The binder covers a long helical stretch of the major outer membrane lipoprotein Lpp, where a stripe of leucines, valines and other nonpolar side chains runs between charged and polar ones. It is an 86-residue minibinder that lays two helices along this surface.

Target: MKATKLVLGAVILGSTLLAGCSSNAKIDQLSSDVQTLNAKVDQLSNDVNAMRSDVQAAKDDAARANQRLDNMATKYRK

Starting design: MLMKKIKKLIEQLEEILSELSKLRSELAILIEEAAETGDEKIIREAEKLVSVKRSLIKEAEKLFDKLKELFKEFEEEEDDDSSSSQ

Backbone model:
């Protein structure tokens, strides 16, 4: 087992001999990195959506506050 | 003004998020093909797209930090100076 694995391991770990065999570690690394980056993108997307809603609400509240003040001034003429 | 800058940053962030969504789809396909074939060219292409994705995420995080700063300034203007219009 050990001697057989050492010979096959040397051939496979030689990476340039069988690209497929040496590529499994790179594929595992890529999959892990993509999962991590996808989670970051999902969090960022949620944060941007929340900020867009907050910005719109703040804009609308400012507009409504001004409109209510104008309406109050009109009502107070008596 | 601040609201125009805030809207511009949100548009830029949404553009980057759209590109990240396209990269997500492309990377899923490339990684699947790499796993099926072991093709080193496909693996290198996936590695390049991961690097691009990291750069775009970093840029988006920087823009989002700027957006938070501008929105905080906008809220402060409403509470302090703009309240005189009440």
């Amino acid at each position: 087992m050990k001697a057989t694995k050492l010979v096959l391991g040397a051939v496979i770990l030689g990476s340039t001999l069988l690209a497929g065999c040496s590529s499994n570690a790179k594929i595992d690394q890529l999959s892990s990195d993509v999962q991590t980056l996808n989670a970051k993108v999902d969090q960022l997307s949620n944060d941007v959506n929340a900020m867009r809603s907050d910005v719109q609400a703040a804009k609308d509240d400012a507009a409504r506050a001004n409109q209510r003040l104008d309406n109050m001034a009109t009502k107070y003429r008596k | 003004m601040l609201m125009k800058k805030i809207k511009k940053l949100i548009e830029q962030l949404e553009e980057i998020l759209s590109e990240l969504s396209k990269l997500r789809s492309e990377l899923a396909i490339l990684i699947e093909e790499a796993a099926e074939t072991g093709d080193e060219k496909i693996i290198r292409e996936a590695e390049k797209l991961v690097s691009v994705k990291r750069s775009l995420i970093k840029e988006a995080e920087k823009l989002f930090d700027k957006l938070k700063e501008l929105f905080k300034e906008f809220e402060e203007e409403e509470d302090d100076d703009s309240s005189s219009s009440q």

All structures and binding outcomes here are computed, not measured. Each mutant is compared with the working design, the best one so far.

## Positions 17, 64 and 71

What happens when the binder takes L17V, F64L and F71H? The mutant is a poorer predicted binder. All three side chains shrink: V17 loses the target's L44 and V48, L64 keeps only target D47, and H71 lets go of target V55 and A58. Thinner nonpolar coverage is the likely cost.

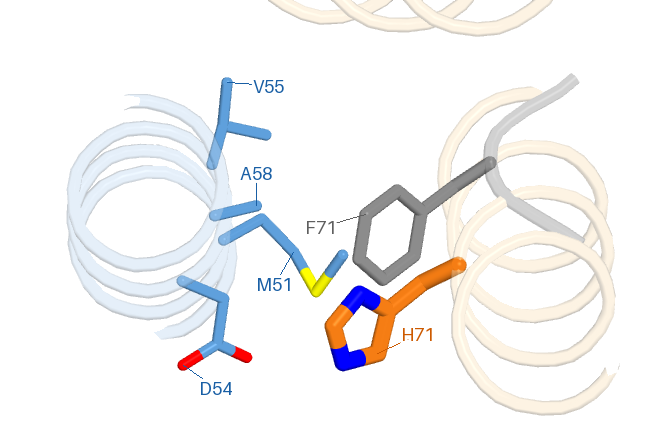
F71H beside target M51, D54, V55 and A58, with the old side chain gray, the new one orange and target residues blue. Dashes in these pictures mark polar contacts in a single prediction; the discussion ignores those that don't recur across predictions.

## Positions 7, 35 and 74

How do K7Q, A35R and F74Y fare? Together they are predicted to improve binding, and this mutant becomes the working design. Where alanine only grazed the target's I27, R35 lies against it and forms a salt bridge with target D28. Q7 brushes target K59, and Y74 keeps the contact with target A58. No swap can be credited alone.

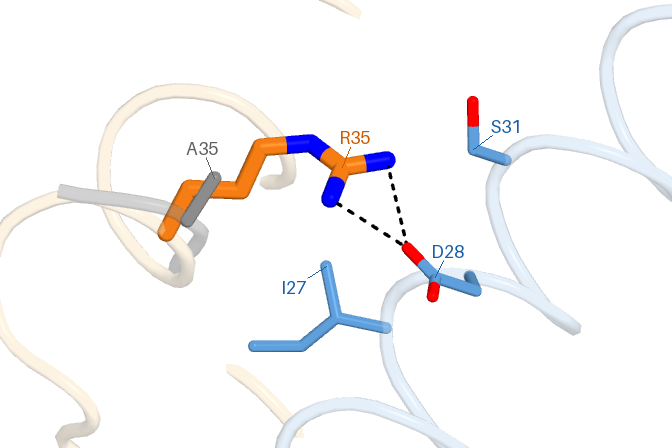
A35R beside target I27, D28 and S31.

## Positions 35, 47 and 57

What about R35A with E47Q and I57V? Predicted binding is about the same, so the working design stays. The salt bridge to target D28 disappears, Q47 still meets target L30, and V57 trades target V41 for K40. Either that bridge matters little or other contacts compensate.

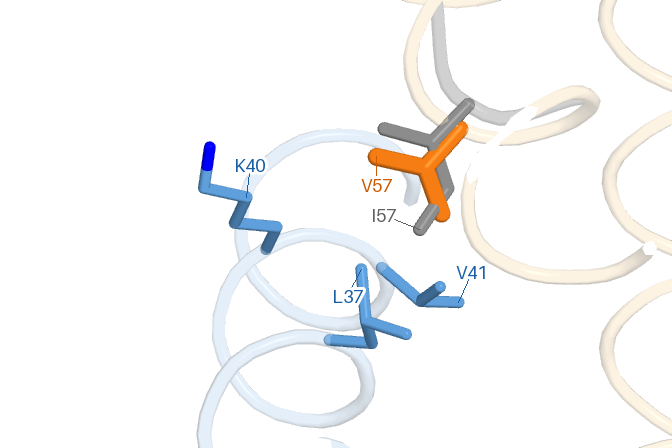
I57V beside target L37, K40 and V41.

## Positions 14, 35 and 53

Suppose the swaps are E14Q, R35I and K53L? They are predicted to destabilize the complex. Each removes a charge and a polar link to the target: the salt bridges to R52 and D28, and the hydrogen bond to N38. The retained nonpolar contacts apparently cannot make up for this.

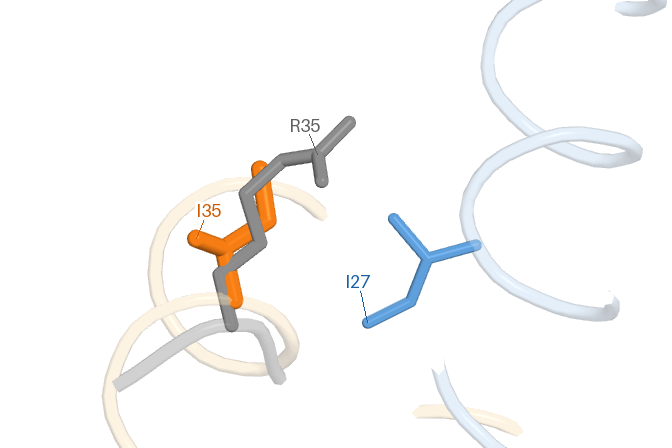
R35I beside target I27, with the old binder overlaid on the new pose.

## Positions 20, 67 and 71

What do L20I, L67M and F71V do? They are predicted to impair binding. I20 and M67 keep their target partners, V41 and M51. Valine at 71, however, reaches only M51, whereas the phenylalanine also spanned target D54, V55 and A58, making it the likeliest culprit.

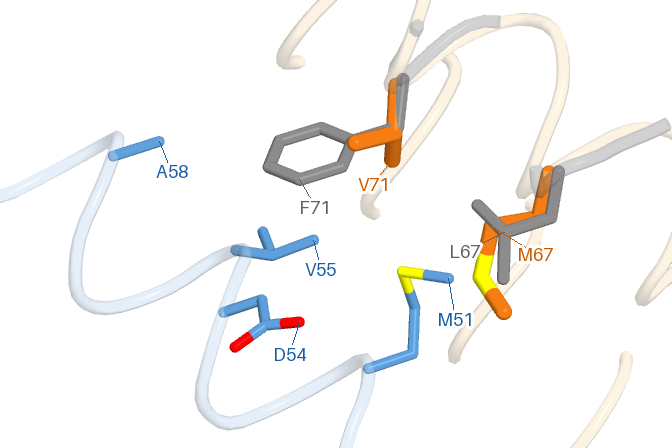
F71V and L67M beside target M51, D54, V55 and A58.

## Positions 47, 53 and 60

And E47Q, K53Y and A60G? This mutant is a better predicted binder, and all three swaps are carried forward. Like the lysine, Y53 touches the target's L37 and hydrogen-bonds to its N38, but the ring also covers target V41. Q47 and G60 change little locally, so tyrosine is a plausible, though unproven, source of the gain.

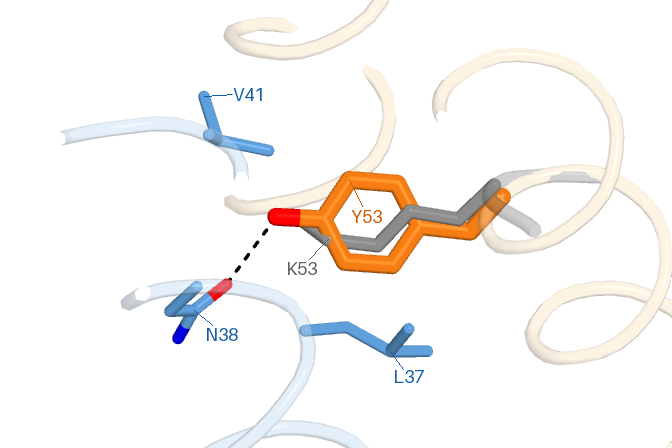
K53Y beside target L37, N38 and V41.

## Positions 64, 67 and 71

How does the binder respond to F64L, L67W and F71Y? The set is predicted to destabilize the complex severely. L64 loses the target's V48, Y71 retains only target D54, and the binder's M3 and I6 slip off target V55. The bulky tryptophan, still on target M51, may push its neighbors out of place.

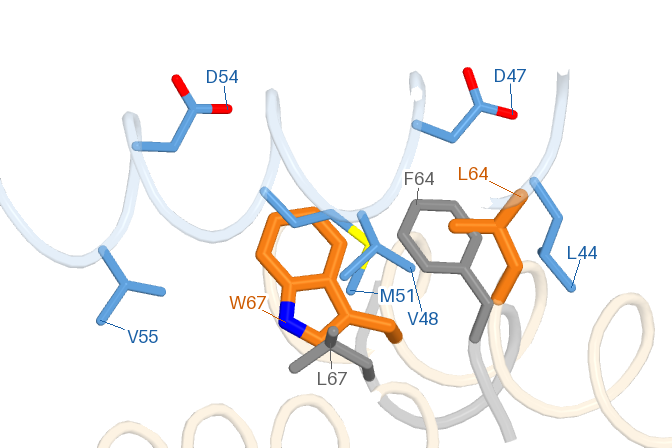
F64L and L67W beside target L44, D47, V48, M51, D54 and V55.

## Positions 6, 53 and 71

Where do I6M, Y53V and F71K lead? They give a poorer predicted binder. K71 gains a salt bridge with the target's D54 but abandons its V55 and A58, while V53 loses target V41 and N38. M6 stays on V55. The new charge pair seems a poor exchange for two aromatic rings.

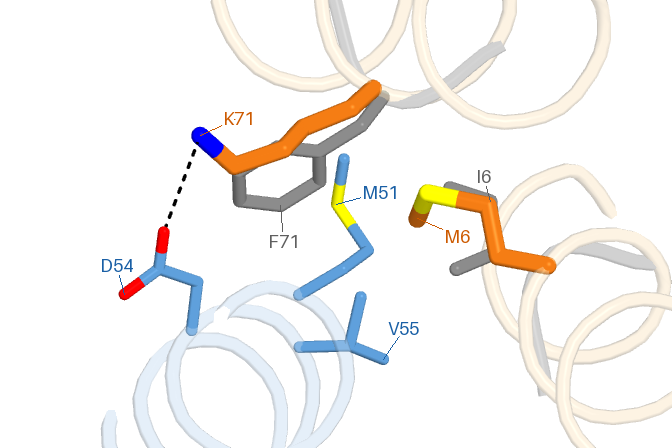
F71K and I6M beside target M51, D54 and V55, with the old binder overlaid on the new pose.

## Positions 46, 61 and 64

What follows from A46H, E61D and F64Y? Binding is predicted to be impaired. The shorter D61 drops the salt bridge to target K40, and H46 moves against target L30 as the binder's V50 leaves it. Y64 keeps the phenylalanine's partners, though its hydroxyl may be costly to bury.

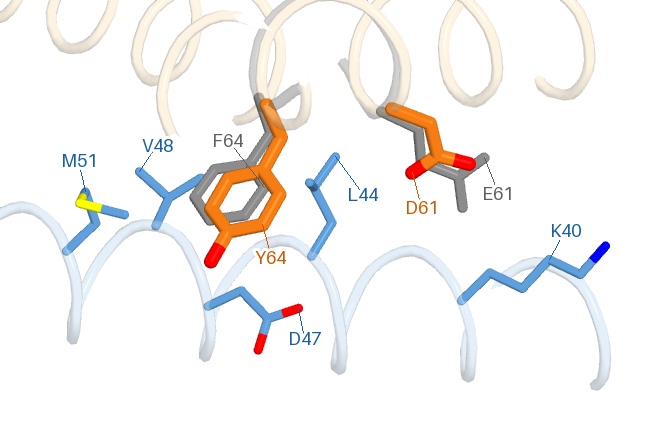
F64Y and E61D beside target K40, L44, D47, V48 and M51.

## Positions 57, 64 and 68

What is the effect of I57L, F64L and K68I? Predicted binding hardly moves, and the swaps are not kept. L57 preserves the isoleucine's contacts, and I68 only skims target M51, as lysine did. L64 gives up target V48 and M51, and the binder's E61 loses its bridge to target K40, so neither that ring nor that bridge looks indispensable.

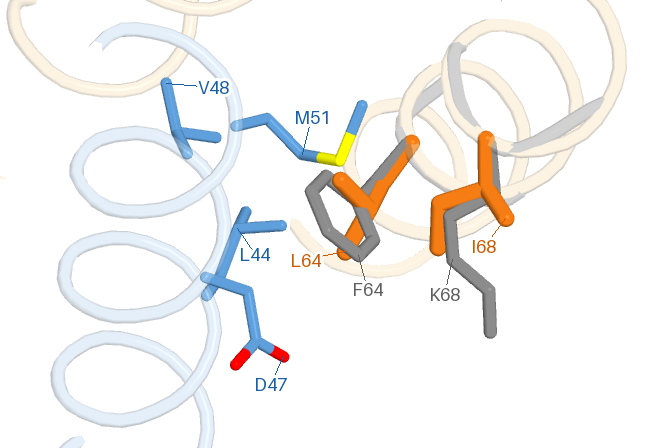
F64L and K68I beside target L44, D47, V48 and M51.

## Positions 13, 50 and 53

How about L13I, V50A and Y53R? The result is a poorer predicted binder. I13 still meets the target's V48, but A50 scarcely reaches its L30. R53 keeps the hydrogen bond to target N38 while uncovering L37 and V41, which suggests that this bond cannot offset the lost packing.

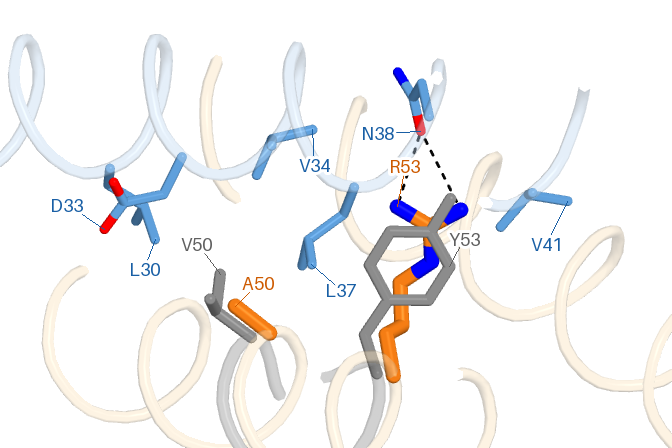
Y53R and V50A beside target L30, D33, V34, L37, N38 and V41.

## Positions 7, 35 and 57

What comes of Q7E, R35A and I57V? Predicted binding is essentially unchanged, and the working design stands. E7 gains a salt bridge to target K59, A35 gives up the links to target D28 and S31, and V57 loses target V41. Gains and losses may cancel, or each may be small.

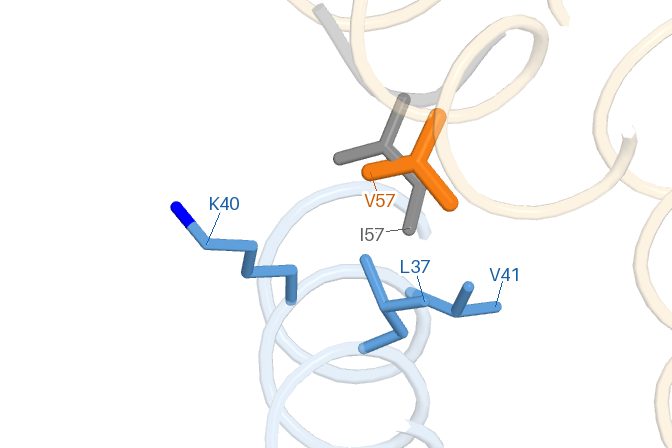
I57V beside target L37, K40 and V41.

## Positions 7, 10 and 43

What if the binder carries Q7M, I10E and I43L? These swaps are predicted to impair binding. M7 settles against target K59, but L43 keeps only target K26, losing S23 and I27. E10 retains the target's R52 and V55, yet puts a charge beside that nonpolar valine, which is probably unfavorable.

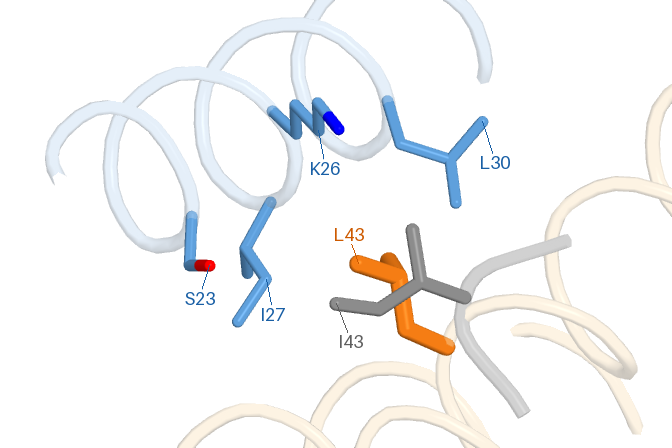
I43L beside target S23, K26, I27 and L30.

## Positions 3, 50 and 67

How do M3Y, V50I and L67F turn out? The mutant is a much poorer predicted binder. Y3 shifts from target V55 to K59, while I50 adds target V34 and F67 adds V55. Meanwhile the binder's E40 and R54 lose their polar links to target S23 and D33. Crowding by the larger side chains is a possible explanation.

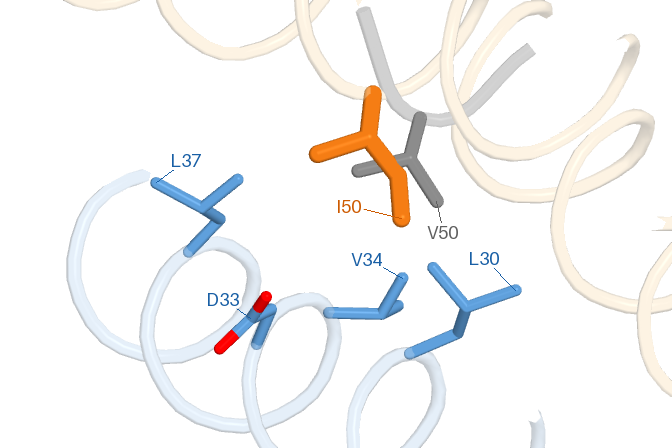
V50I beside target L30, D33, V34 and L37.

## Positions 53, 78 and 79

What do Y53D, E78V and D79A bring? Predicted binding stays about level, and none is adopted. Positions 78 and 79 have no lasting target contact before or after. D53 keeps target L37 but loses V41 and N38, while the binder's R24 regains hydrogen bonding to N38. That may compensate; tyrosine is evidently not essential.

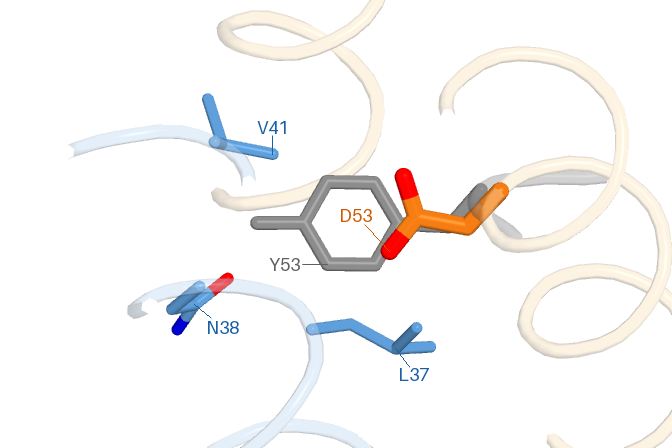
Y53D beside target L37, N38 and V41.

## Positions 6, 50 and 57

And if I6T, V50A and I57V come together? The trio is predicted to destabilize the complex. T6 brings a polar hydroxyl to target V55, A50 loosens from target L30, and V57 loses target V41. Since I57V also appears in mutants with unchanged predictions, suspicion falls on the other two swaps.

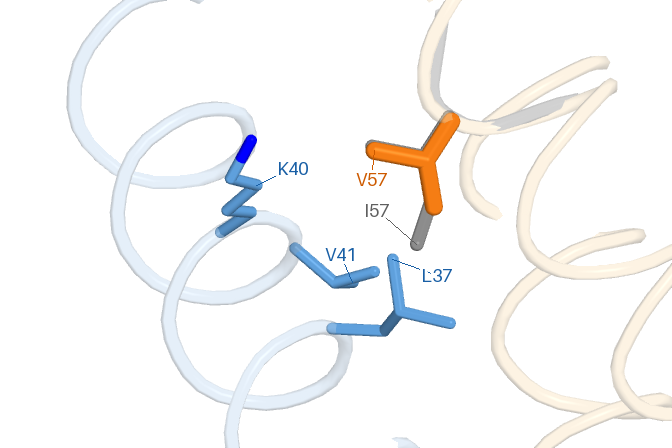
I57V beside target L37, K40 and V41.

## Positions 24, 53 and 64

What happens with R24N, Y53T and F64H? They make a poorer predicted binder. N24 hydrogen-bonds to the target's N38 but forfeits the salt bridge to its D42. T53 keeps only target L37, and H64 loses target V48 and M51. The combined loss of charge pairing and nonpolar cover probably explains it.

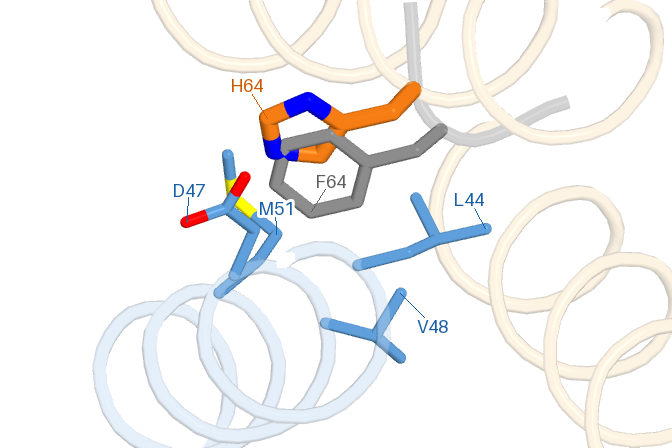
F64H beside target L44, D47, V48 and M51.

## What this target wants

The best predicted binder overall carries K7Q, A35R, E47Q, K53Y, A60G and F74Y, and its modelled interface is confident.

Final design: MLMKKIQKLIEQLEEILSELSKLRSELAILIEEARETGDEKIIREAQKLVSVYRSLIKEGEKLFDKLKELFKEYEEEEDDDSSSSQ

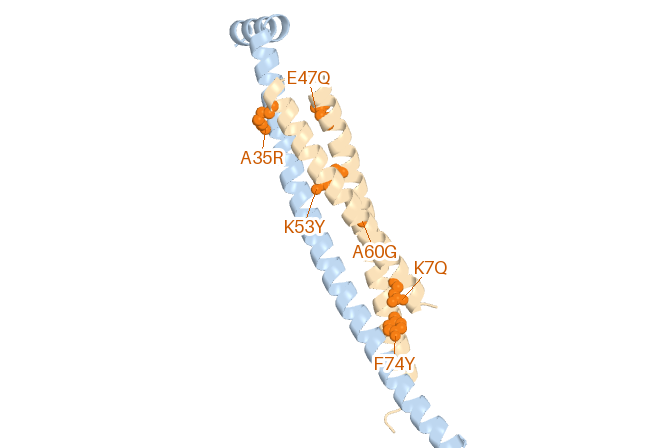
The final complex, with the target pale blue, the binder pale orange and side chains that differ from the start as orange spheres.

Because swaps come in groups, lessons about single positions are inferences. The predictions favor closely fitted nonpolar side chains along the target's stripe: the binder's I43 on I27, V50 on L30, L17 and F64 around L44 and V48, L67 and F71 on M51, and M3, I6 and I10 on V55. Every mutant replacing F71 or V50 fares worse, whereas binder position 57 accepts isoleucine, leucine or valine.

At the edges, they favor complementary charges, with the binder's E14 facing target R52 and R24 facing target D42. Binder R35 and Y53 arrive with predicted gains, though each can be replaced in some combinations. The predictions argue against large aromatics at binder position 67, polar residues at 6, 10 and 64, and shortening several side chains along the stripe at once.